Reading a nanobody interface on a DUF732 protein

The surface this nanobody covers is a largely helical patch, bordered by loops, on a DUF732 domain-containing protein from Mycolicibacterium mengxianglii. All structures and binding outcomes here come from computation, and none has been measured.

Target sequence: MAALLIGGCGGDEQAAADETFISDLSSDDYWRNTDRANAIDAGHAFCDAVIDLNSQGKTGVDAVSRMLGRYGLKSGPVLLKAAKTNYCPDVDLG

Starting nanobody: QVQLVESGGGLVQPGRSLRLSCAASGYSISLLPLAWYRQAPGKQRELVASISPSGSTNYADSVKGRFTISRDNGKNTVYLQMNSLKPEDTAVYYCNVLNVEYWGQGTQVTVSS

Modelled complex:
Amino acid sequence: MAALLIGGCGGDEQAAADETFISDLSSDDYWRNTDRANAIDAGHAFCDAVIDLNSQGKTGVDAVSRMLGRYGLKSGPVLLKAAKTNYCPDVDLG
Amino acid sequence: QVQLVESGGGLVQPGRSLRLSCAASGYSISLLPLAWYRQAPGKQRELVASISPSGSTNYADSVKGRFTISRDNGKNTVYLQMNSLKPEDTAVYYCNVLNVEYWGQGTQVTVSS
């Protein structure tokens, strides 16, 4: 009862973001057939790569290109939009 | 189903202009860095021009001042306006996401008198 953490809402916010992210991916056959944890990891890996580039004063162009090379022009843009919307909306893609 | 299709090439005389188009289908280009490349016979494919999602452009030195890349996200299309064409611009032109290894058929541009 008194063990409620003031910052405990962080788990609820992440779970909601993950649910929306997975829903955004569901229109694409590749992502629909991808394990949930692996799809979430792919979204975060993309965002982490862009954030790292931005921290170096670079845009995310190289991360976008590499991710699209990996997932192709059909499924890559779906991941890009879903990840940016739900996990890293403020990144600079160039 | 999912592709970038180049068009607008042709045979033109030196000094003339052409406008190439690159229509994307099956996905939105609005967040993508896009580029035009070209490949002349016996040469490696080279980057000609690129445009970022925000509209920032870069050009190969050989085309600066003559070529202009642009994007129309509402039409899901990228353009290359090529002015003051020279025989050295003769090549197959390809549109792609910047630094991605998927290639369409391209569009032939031949500059010859």
């Amino acid at each position: 009862m008194a063990a409620l953490l003031i910052g405990g809402c962080g788990g609820d916010e992440q779970a909601a973001a993950d649910e929306t992210f997975i829903s955004d991916l569901s229109s694409d056959d590749y992502w629909r057939n991808t394990d949930r944890a692996n799809a979430i990891d792919a979204g975060h890996a993309f965002c982490d790569a862009v954030i790292d580039l931005n921290s170096q004063g670079k845009t995310g162009v190289d991360a976008v290109s590499r991710m699209l090379g990996r997932y192709g022009l059909k499924s890559g843009p779906v991941l890009l939009k879903a990840a940016k919307t739900n996990y890293c909306p403020d990144v600079d893609l160039g | 189903q999912v592709q970038l299709v180049e068009s607008g090439g042709g045979l033109v005389q030196p000094g003339r202009s052409l406008r190439l188009s690159c229509a994307a289908s099956g996905y939105s280009i609005s967040l993508l860095p896009l580029a035009w490349y070209r490949q002349a016979p016996g040469k490696q494919r080279e980057l000609v021009a690129s445009i970022s999602p925000s509209g920032s452009t870069n050009y190969a030195d050989s085309v600066k001042g003559r070529f202009t890349i642009s994007r129309d996200n509402g039409k899901n299309t990228v353009y290359l306006q090529m002015n003051s064409l020279k025989p050295e611009d003769t090549a197959v032109y390809y549109c792609n996401v910047l630094n991605v290894e998927y290639w369409g058929q391209g569009t032939q541009v031949t500059v010859s008198s």

Residues are numbered sequentially along each chain, without an antibody numbering scheme. The target's helices present V61, V64, S65, L68, P77, L80, K81 and K84, and its loops add G72, L73, K74, L93 and G94. The binder meets them with its three variable loops, CDR1 to CDR3, and framework residue V2. Each step makes a few swaps in the running best, which begins as the starting nanobody.

1. Problem: Consider S30D in CDR1 with L98Y in CDR3. Does the pair raise, lower or preserve predicted binding? Solution: It raises it, and both swaps carry forward. Y98 keeps the backbone hydrogen bond to target S65 and adds packing on target V61, while binder P53 gains contact with target L93. Position 30 has no steady partner before or after. An aromatic ring covering a nonpolar valine is a plausible gain, though neither swap is tested alone.

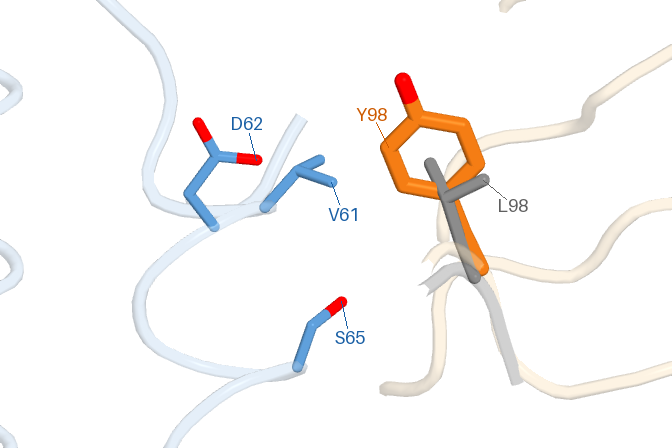
L98Y beside target V61, D62 and S65, with the old side chain gray, the new one orange and target residues blue. Each close-up shows one of several predicted models, with close polar atoms joined by dashes; the discussion ignores those that don't recur across predictions.

2. Problem: I'm worried L31F in CDR1 and P53V in CDR2 might wreck binding. Should I be? Solution: Yes, binding is predicted to worsen sharply, and the variant has no reliable pose. L31 sat against target L80, K81, K84 and L93, and P53 against target L93 and G94. A broader ring or the loss of proline's rigidity could disturb these neighboring contacts.

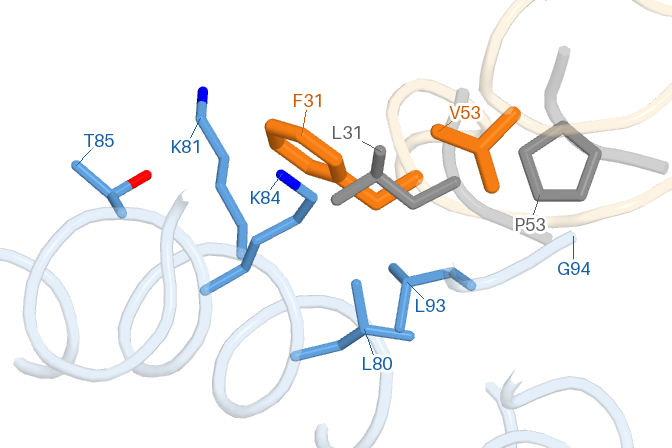
L31F and P53V with target L80, K81, K84, L93 and G94.

3. Problem: Would the variant with Y27R and L32R, both in CDR1, bind less well than the running best? Solution: Yes, far less well by prediction, with no settled placement. Y27 rested on target L73 and P77, and L32 on target L68. These partners are all nonpolar, so they probably offer little to two charged arginines.

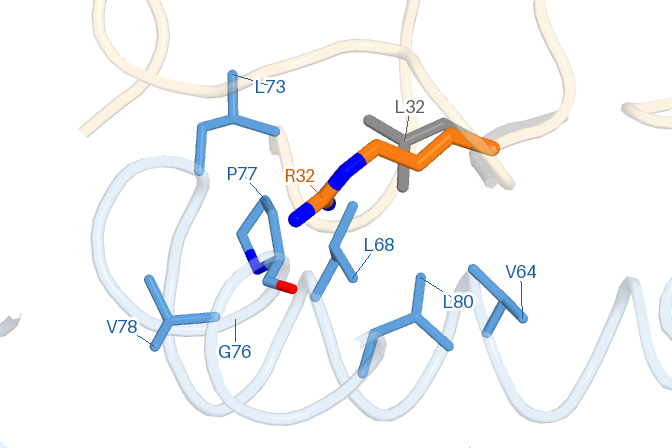
L32R laid onto the earlier design's pose, near target L68, L73, P77 and L80.

4. Problem: In terms of binding, is S28R in CDR1 with S54D in CDR2 an improvement or a regression? Solution: A large predicted regression, leaving the pose uncertain. S28 only grazed target P77, but S54 hydrogen-bonded to the backbone of target G94 through both its own backbone and its hydroxyl. Aspartate cannot donate a bond as that hydroxyl can, which may matter, although R28 could share the blame.

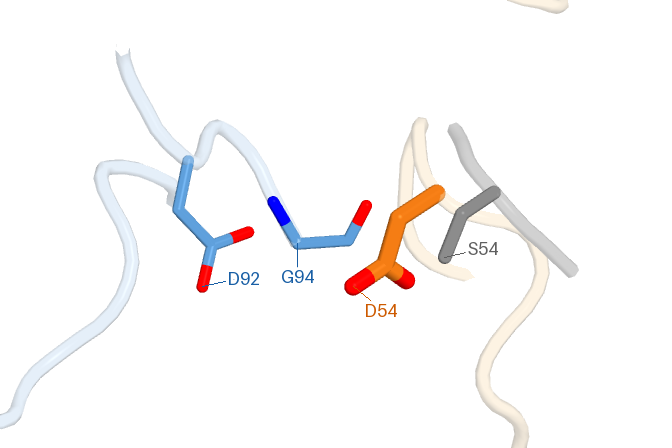
S54D laid onto the earlier design's pose, near target D92 and G94.

5. Problem: Tell me whether the L31W, S54T, Y98R variant gains or loses affinity. Solution: It loses a great deal of predicted affinity, and no dependable pose emerges. Three contact sites change together: L31 by target L80 and L93, S54 at target G94, and Y98 on target V61. Added bulk at the first two or charge at the third could be responsible.

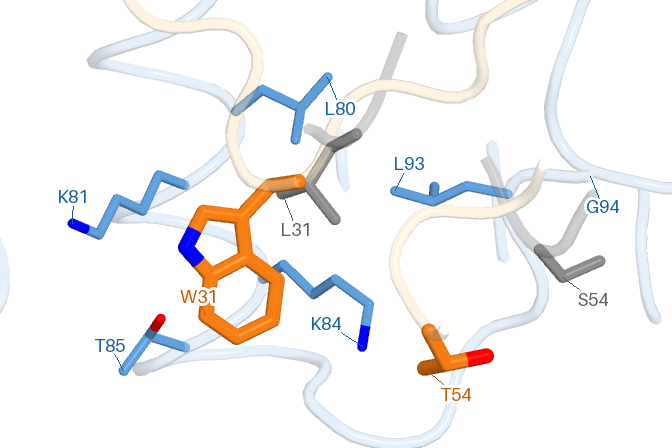
L31W and S54T with target L80, K81, K84, L93 and G94.

6. Problem: Estimate whether L31F with N99D in CDR3 improves, impairs or maintains binding. Solution: It likely impairs it severely, and the modelled placement is unreliable. N99 only brushed target D62 and S65, but an aspartate there might be repelled by D62. Phenylalanine also replaces the well-packed L31 again, so the causes cannot be separated.

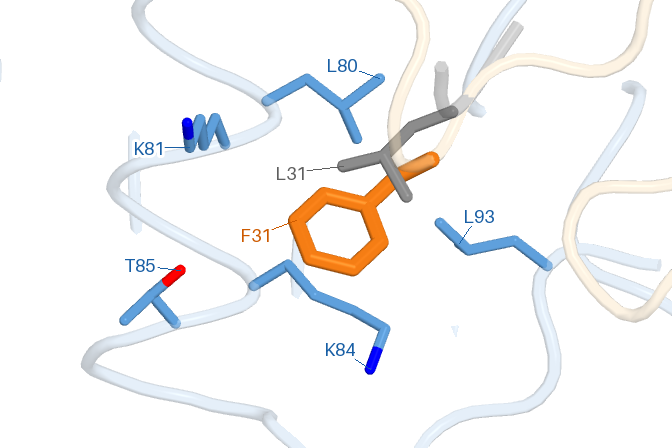
L31F with target L80, K81, K84, T85 and L93.

7. Problem: Consider Y27S, S52Q and V97Y, one in each CDR. Do they raise, lower or preserve predicted binding? Solution: They lower it. Q52 keeps target G94 and reaches V61, Y97 keeps target L68 and reaches L73, and binder V100 picks up target L68. However, little S27 only skims target L73 and P77, where tyrosine packed, and binder L31 and P53 both lose target L93. The lost nonpolar packing seems to outweigh the additions.

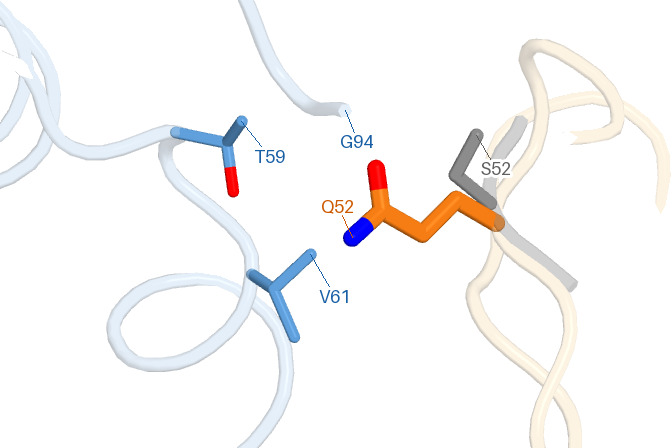
S52Q with target T59, V61 and G94.

8. Problem: I'm worried Y27E and L32N might wreck binding. Should I be? Solution: Yes, the prediction is much worse, without a trustworthy pose. The binder positions that covered target L73, P77 and L68 now carry an acid and an amide. Together with step 3, this suggests that at least one of them needs nonpolar character.

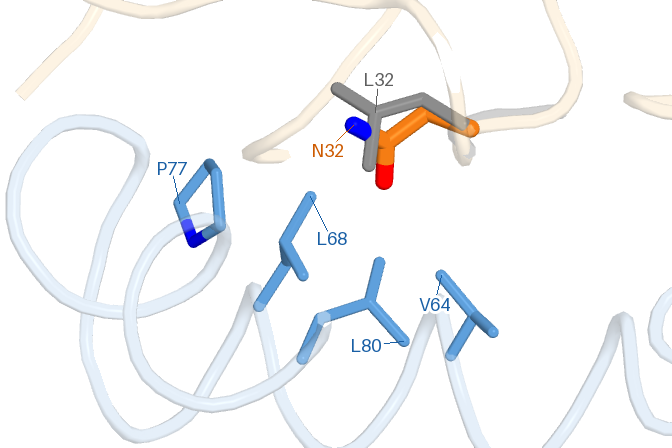
L32N laid onto the earlier design's pose, near target V64, L68, P77 and L80.

9. Problem: Would the Y98F, N99G variant bind less well than the running best? Solution: Yes, it is expected to bind far less well, and its placement is unresolved. The old contacts hardly explain this: phenylalanine retains the ring that lay on target V61, and N99 had little contact to lose. Glycine may loosen CDR3, but that is conjecture.

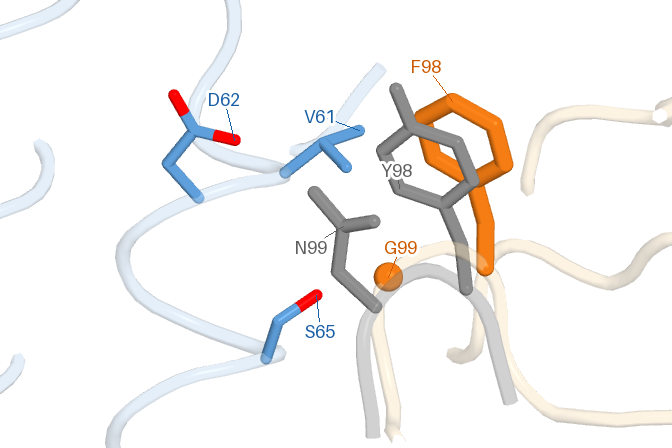
Y98F and N99G with target V61, D62 and S65.

10. Problem: For binding, is the CDR3 pair Y98P and Y102S an improvement or a regression? Solution: A predicted regression. P98 keeps the backbone bond to target S65 but leaves target V61, and S102 gives up the tyrosine's packing on target G72 and L73. Binder N99 settles on target S65 as V100 moves from there to target L73, apparently too little to replace two aromatic rings.

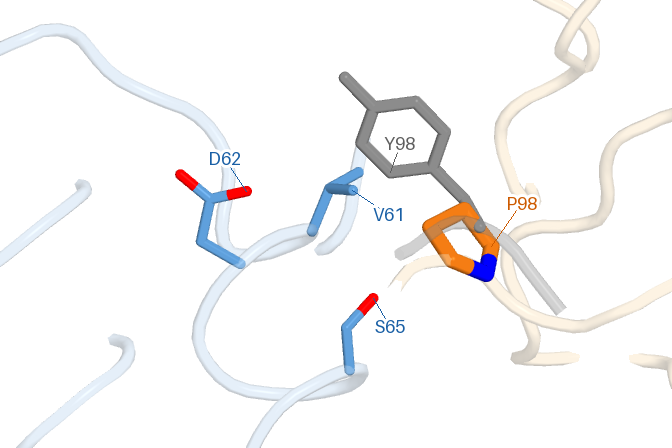
Y98P with target V61, D62 and S65.

11. Problem: Tell me whether the L31F, Y98S, Y102R variant gains or loses affinity. Solution: It loses predicted affinity. F31 keeps all of leucine's partners, so phenylalanine can fit here. Binder D30 also forms a salt bridge with target K81, and L32 reaches target L80. But S98 has no steady contact, R102 scarcely meets target L73, binder P33 leaves target V61 and V64, and V97 leaves target L68. The weakened CDR3 side is a likely cause.

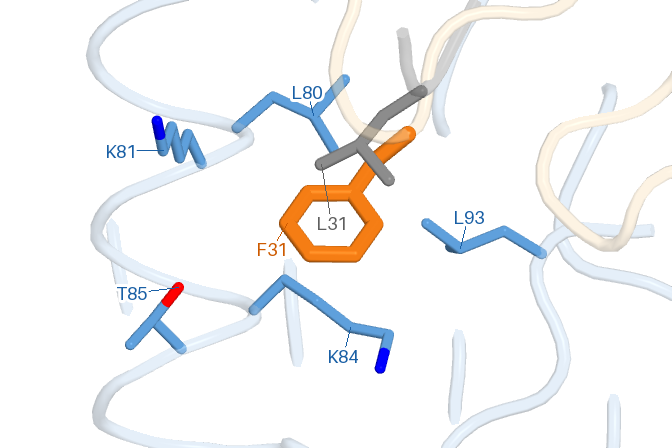
L31F among target L80, K81, K84 and L93.

12. Problem: Estimate whether L32N, Y98F and Y102D improve, impair or maintain binding. Solution: They likely impair it greatly, with no convincing pose. Polar side chains replace those that lay on target L68 (binder L32) and on target G72 and L73 (binder Y102), probably a poor match. Y98F, by target V61, again comes with other swaps, so its own effect is unknown.

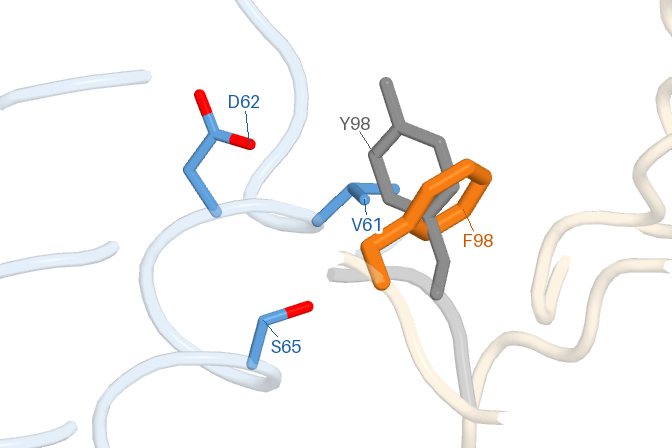
Y98F laid onto the earlier design's pose, near target V61, D62 and S65.

13. Problem: Consider L34M in CDR1 and E101D in CDR3. Do they raise, lower or preserve predicted binding? Solution: They raise it, and both join the running best. Neither position steadily touches the target before or after, so the contacts do not explain the gain. These conservative swaps may help the loops hold their shape.

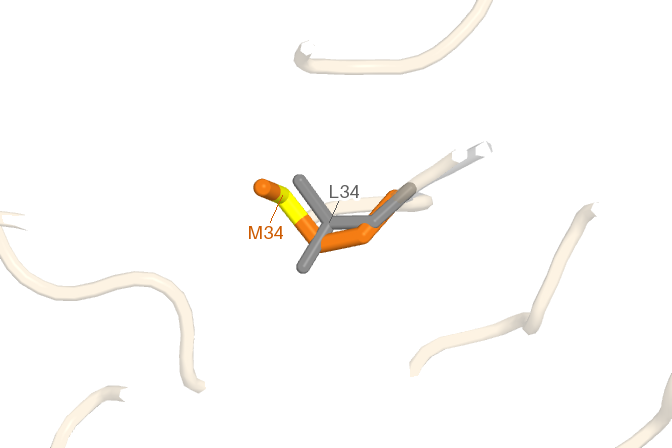
L34M, with no target residue close enough to be drawn.

14. Problem: I'm worried L32V and P53L might wreck binding. Should I be? Solution: Yes, predicted binding falls steeply, and the pose is in doubt. L32 lay on target L68, and P53 on target L93 and G94. Both replacements are nonpolar, so greasiness alone seems insufficient; side-chain shape or proline's hold on the backbone may also count.

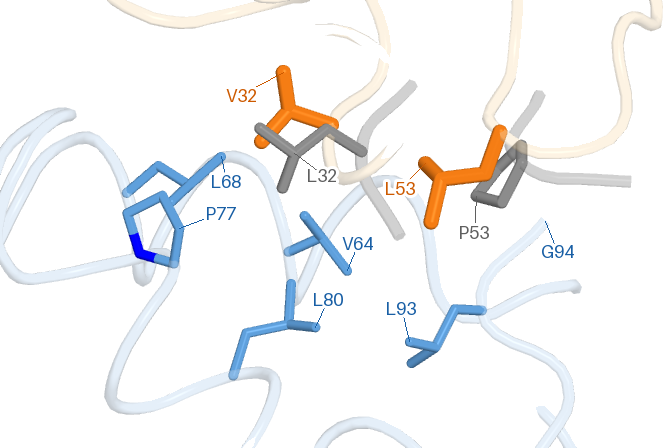
L32V and P53L with target V64, L68, P77, L80, L93 and G94.

15. Problem: Would the S28T, P33V, V100Y variant bind less well than the running best? Solution: No, it is predicted to bind better, and all three swaps carry forward. In CDR3, V100 rested on target S65, whereas Y100 spans target L68 and L73. In CDR1, T28 still only grazes target P77, V33 keeps target V61 but drops V64, and L32 loses target L68. A ring across two leucines is the most appealing explanation, though no variant isolates it.

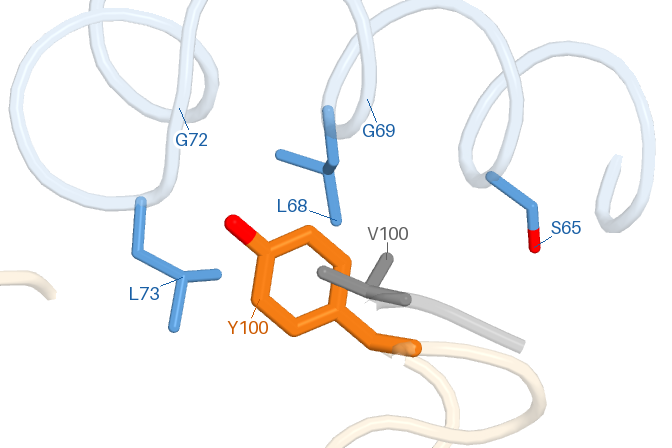
V100Y with target S65, L68, G69, G72 and L73.

16. Problem: For binding, is G26L in CDR1 with P53Y an improvement or a regression? Solution: A large predicted regression. Position 26 hardly touches target K74 either way. Y53 keeps target L93 and G94 and adds K84, and binder V33 reaches target G94. Yet binder L31 loses target L93, and S52 loses its packing and a hydrogen bond to target G94. The big ring may displace its neighbors, or losing glycine may strain CDR1.

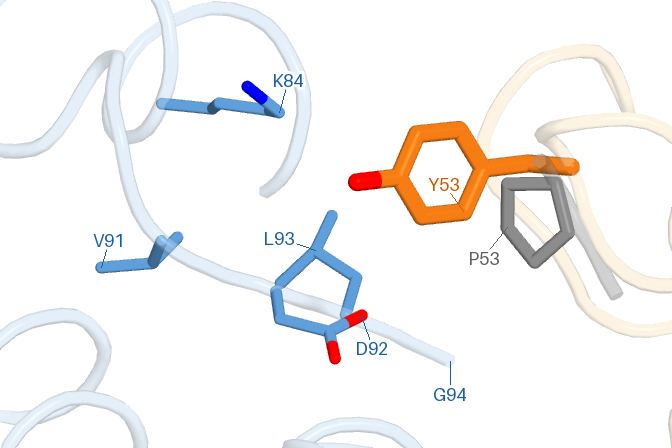
P53Y with target K84, V91, D92, L93 and G94.

17. Problem: Tell me whether the P53H, S54Q variant gains or loses affinity. Solution: It loses predicted affinity. H53 keeps target L93 and makes a backbone bond to target G94, which binder V33 also reaches. But Q54 loses both of serine's bonds to G94, and binder S52 loses its own. The small serines appear better suited to gripping this exposed backbone.

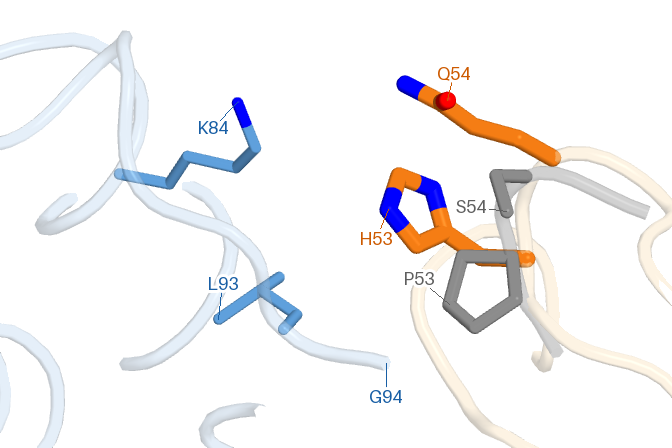
P53H and S54Q with target K84, L93 and G94.

The best design overall comes from step 15 and carries S28T, S30D, P33V, L34M, L98Y, V100Y and E101D. It is predicted to bind far better than the start, with a confidently modelled interface.

Final nanobody: QVQLVESGGGLVQPGRSLRLSCAASGYTIDLLVMAWYRQAPGKQRELVASISPSGSTNYADSVKGRFTISRDNGKNTVYLQMNSLKPEDTAVYYCNVYNYDYWGQGTQVTVSS

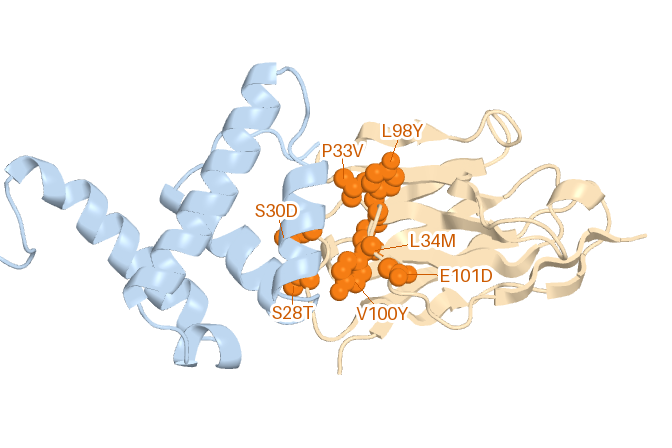
The final complex, with the target pale blue, the binder pale orange and side chains that differ from the start as orange spheres.

What does this target want? The predictions favor nonpolar cover for its nonpolar patches. Binder Y98 and V33 cover target V61, Y100 spans target L68 and L73, Y27 lies on target L73 and P77, and V2 meets target L73 and K74. Binder L31 fits among target L80, K81, K84 and L93. At target L93 and G94, the predictions favor a compact CDR2, with P53 packing and S52 and S54 hydrogen-bonding to the G94 backbone.

They disfavor charged or small polar replacements at binder positions 27, 32, 98 and 102, although L32 and Y102 make no steady contact in the final model. Every variant replacing P53 or S54 also fares worse. Since swaps always come in groups, these are tendencies, and a new contact is best judged alongside the ones it displaces.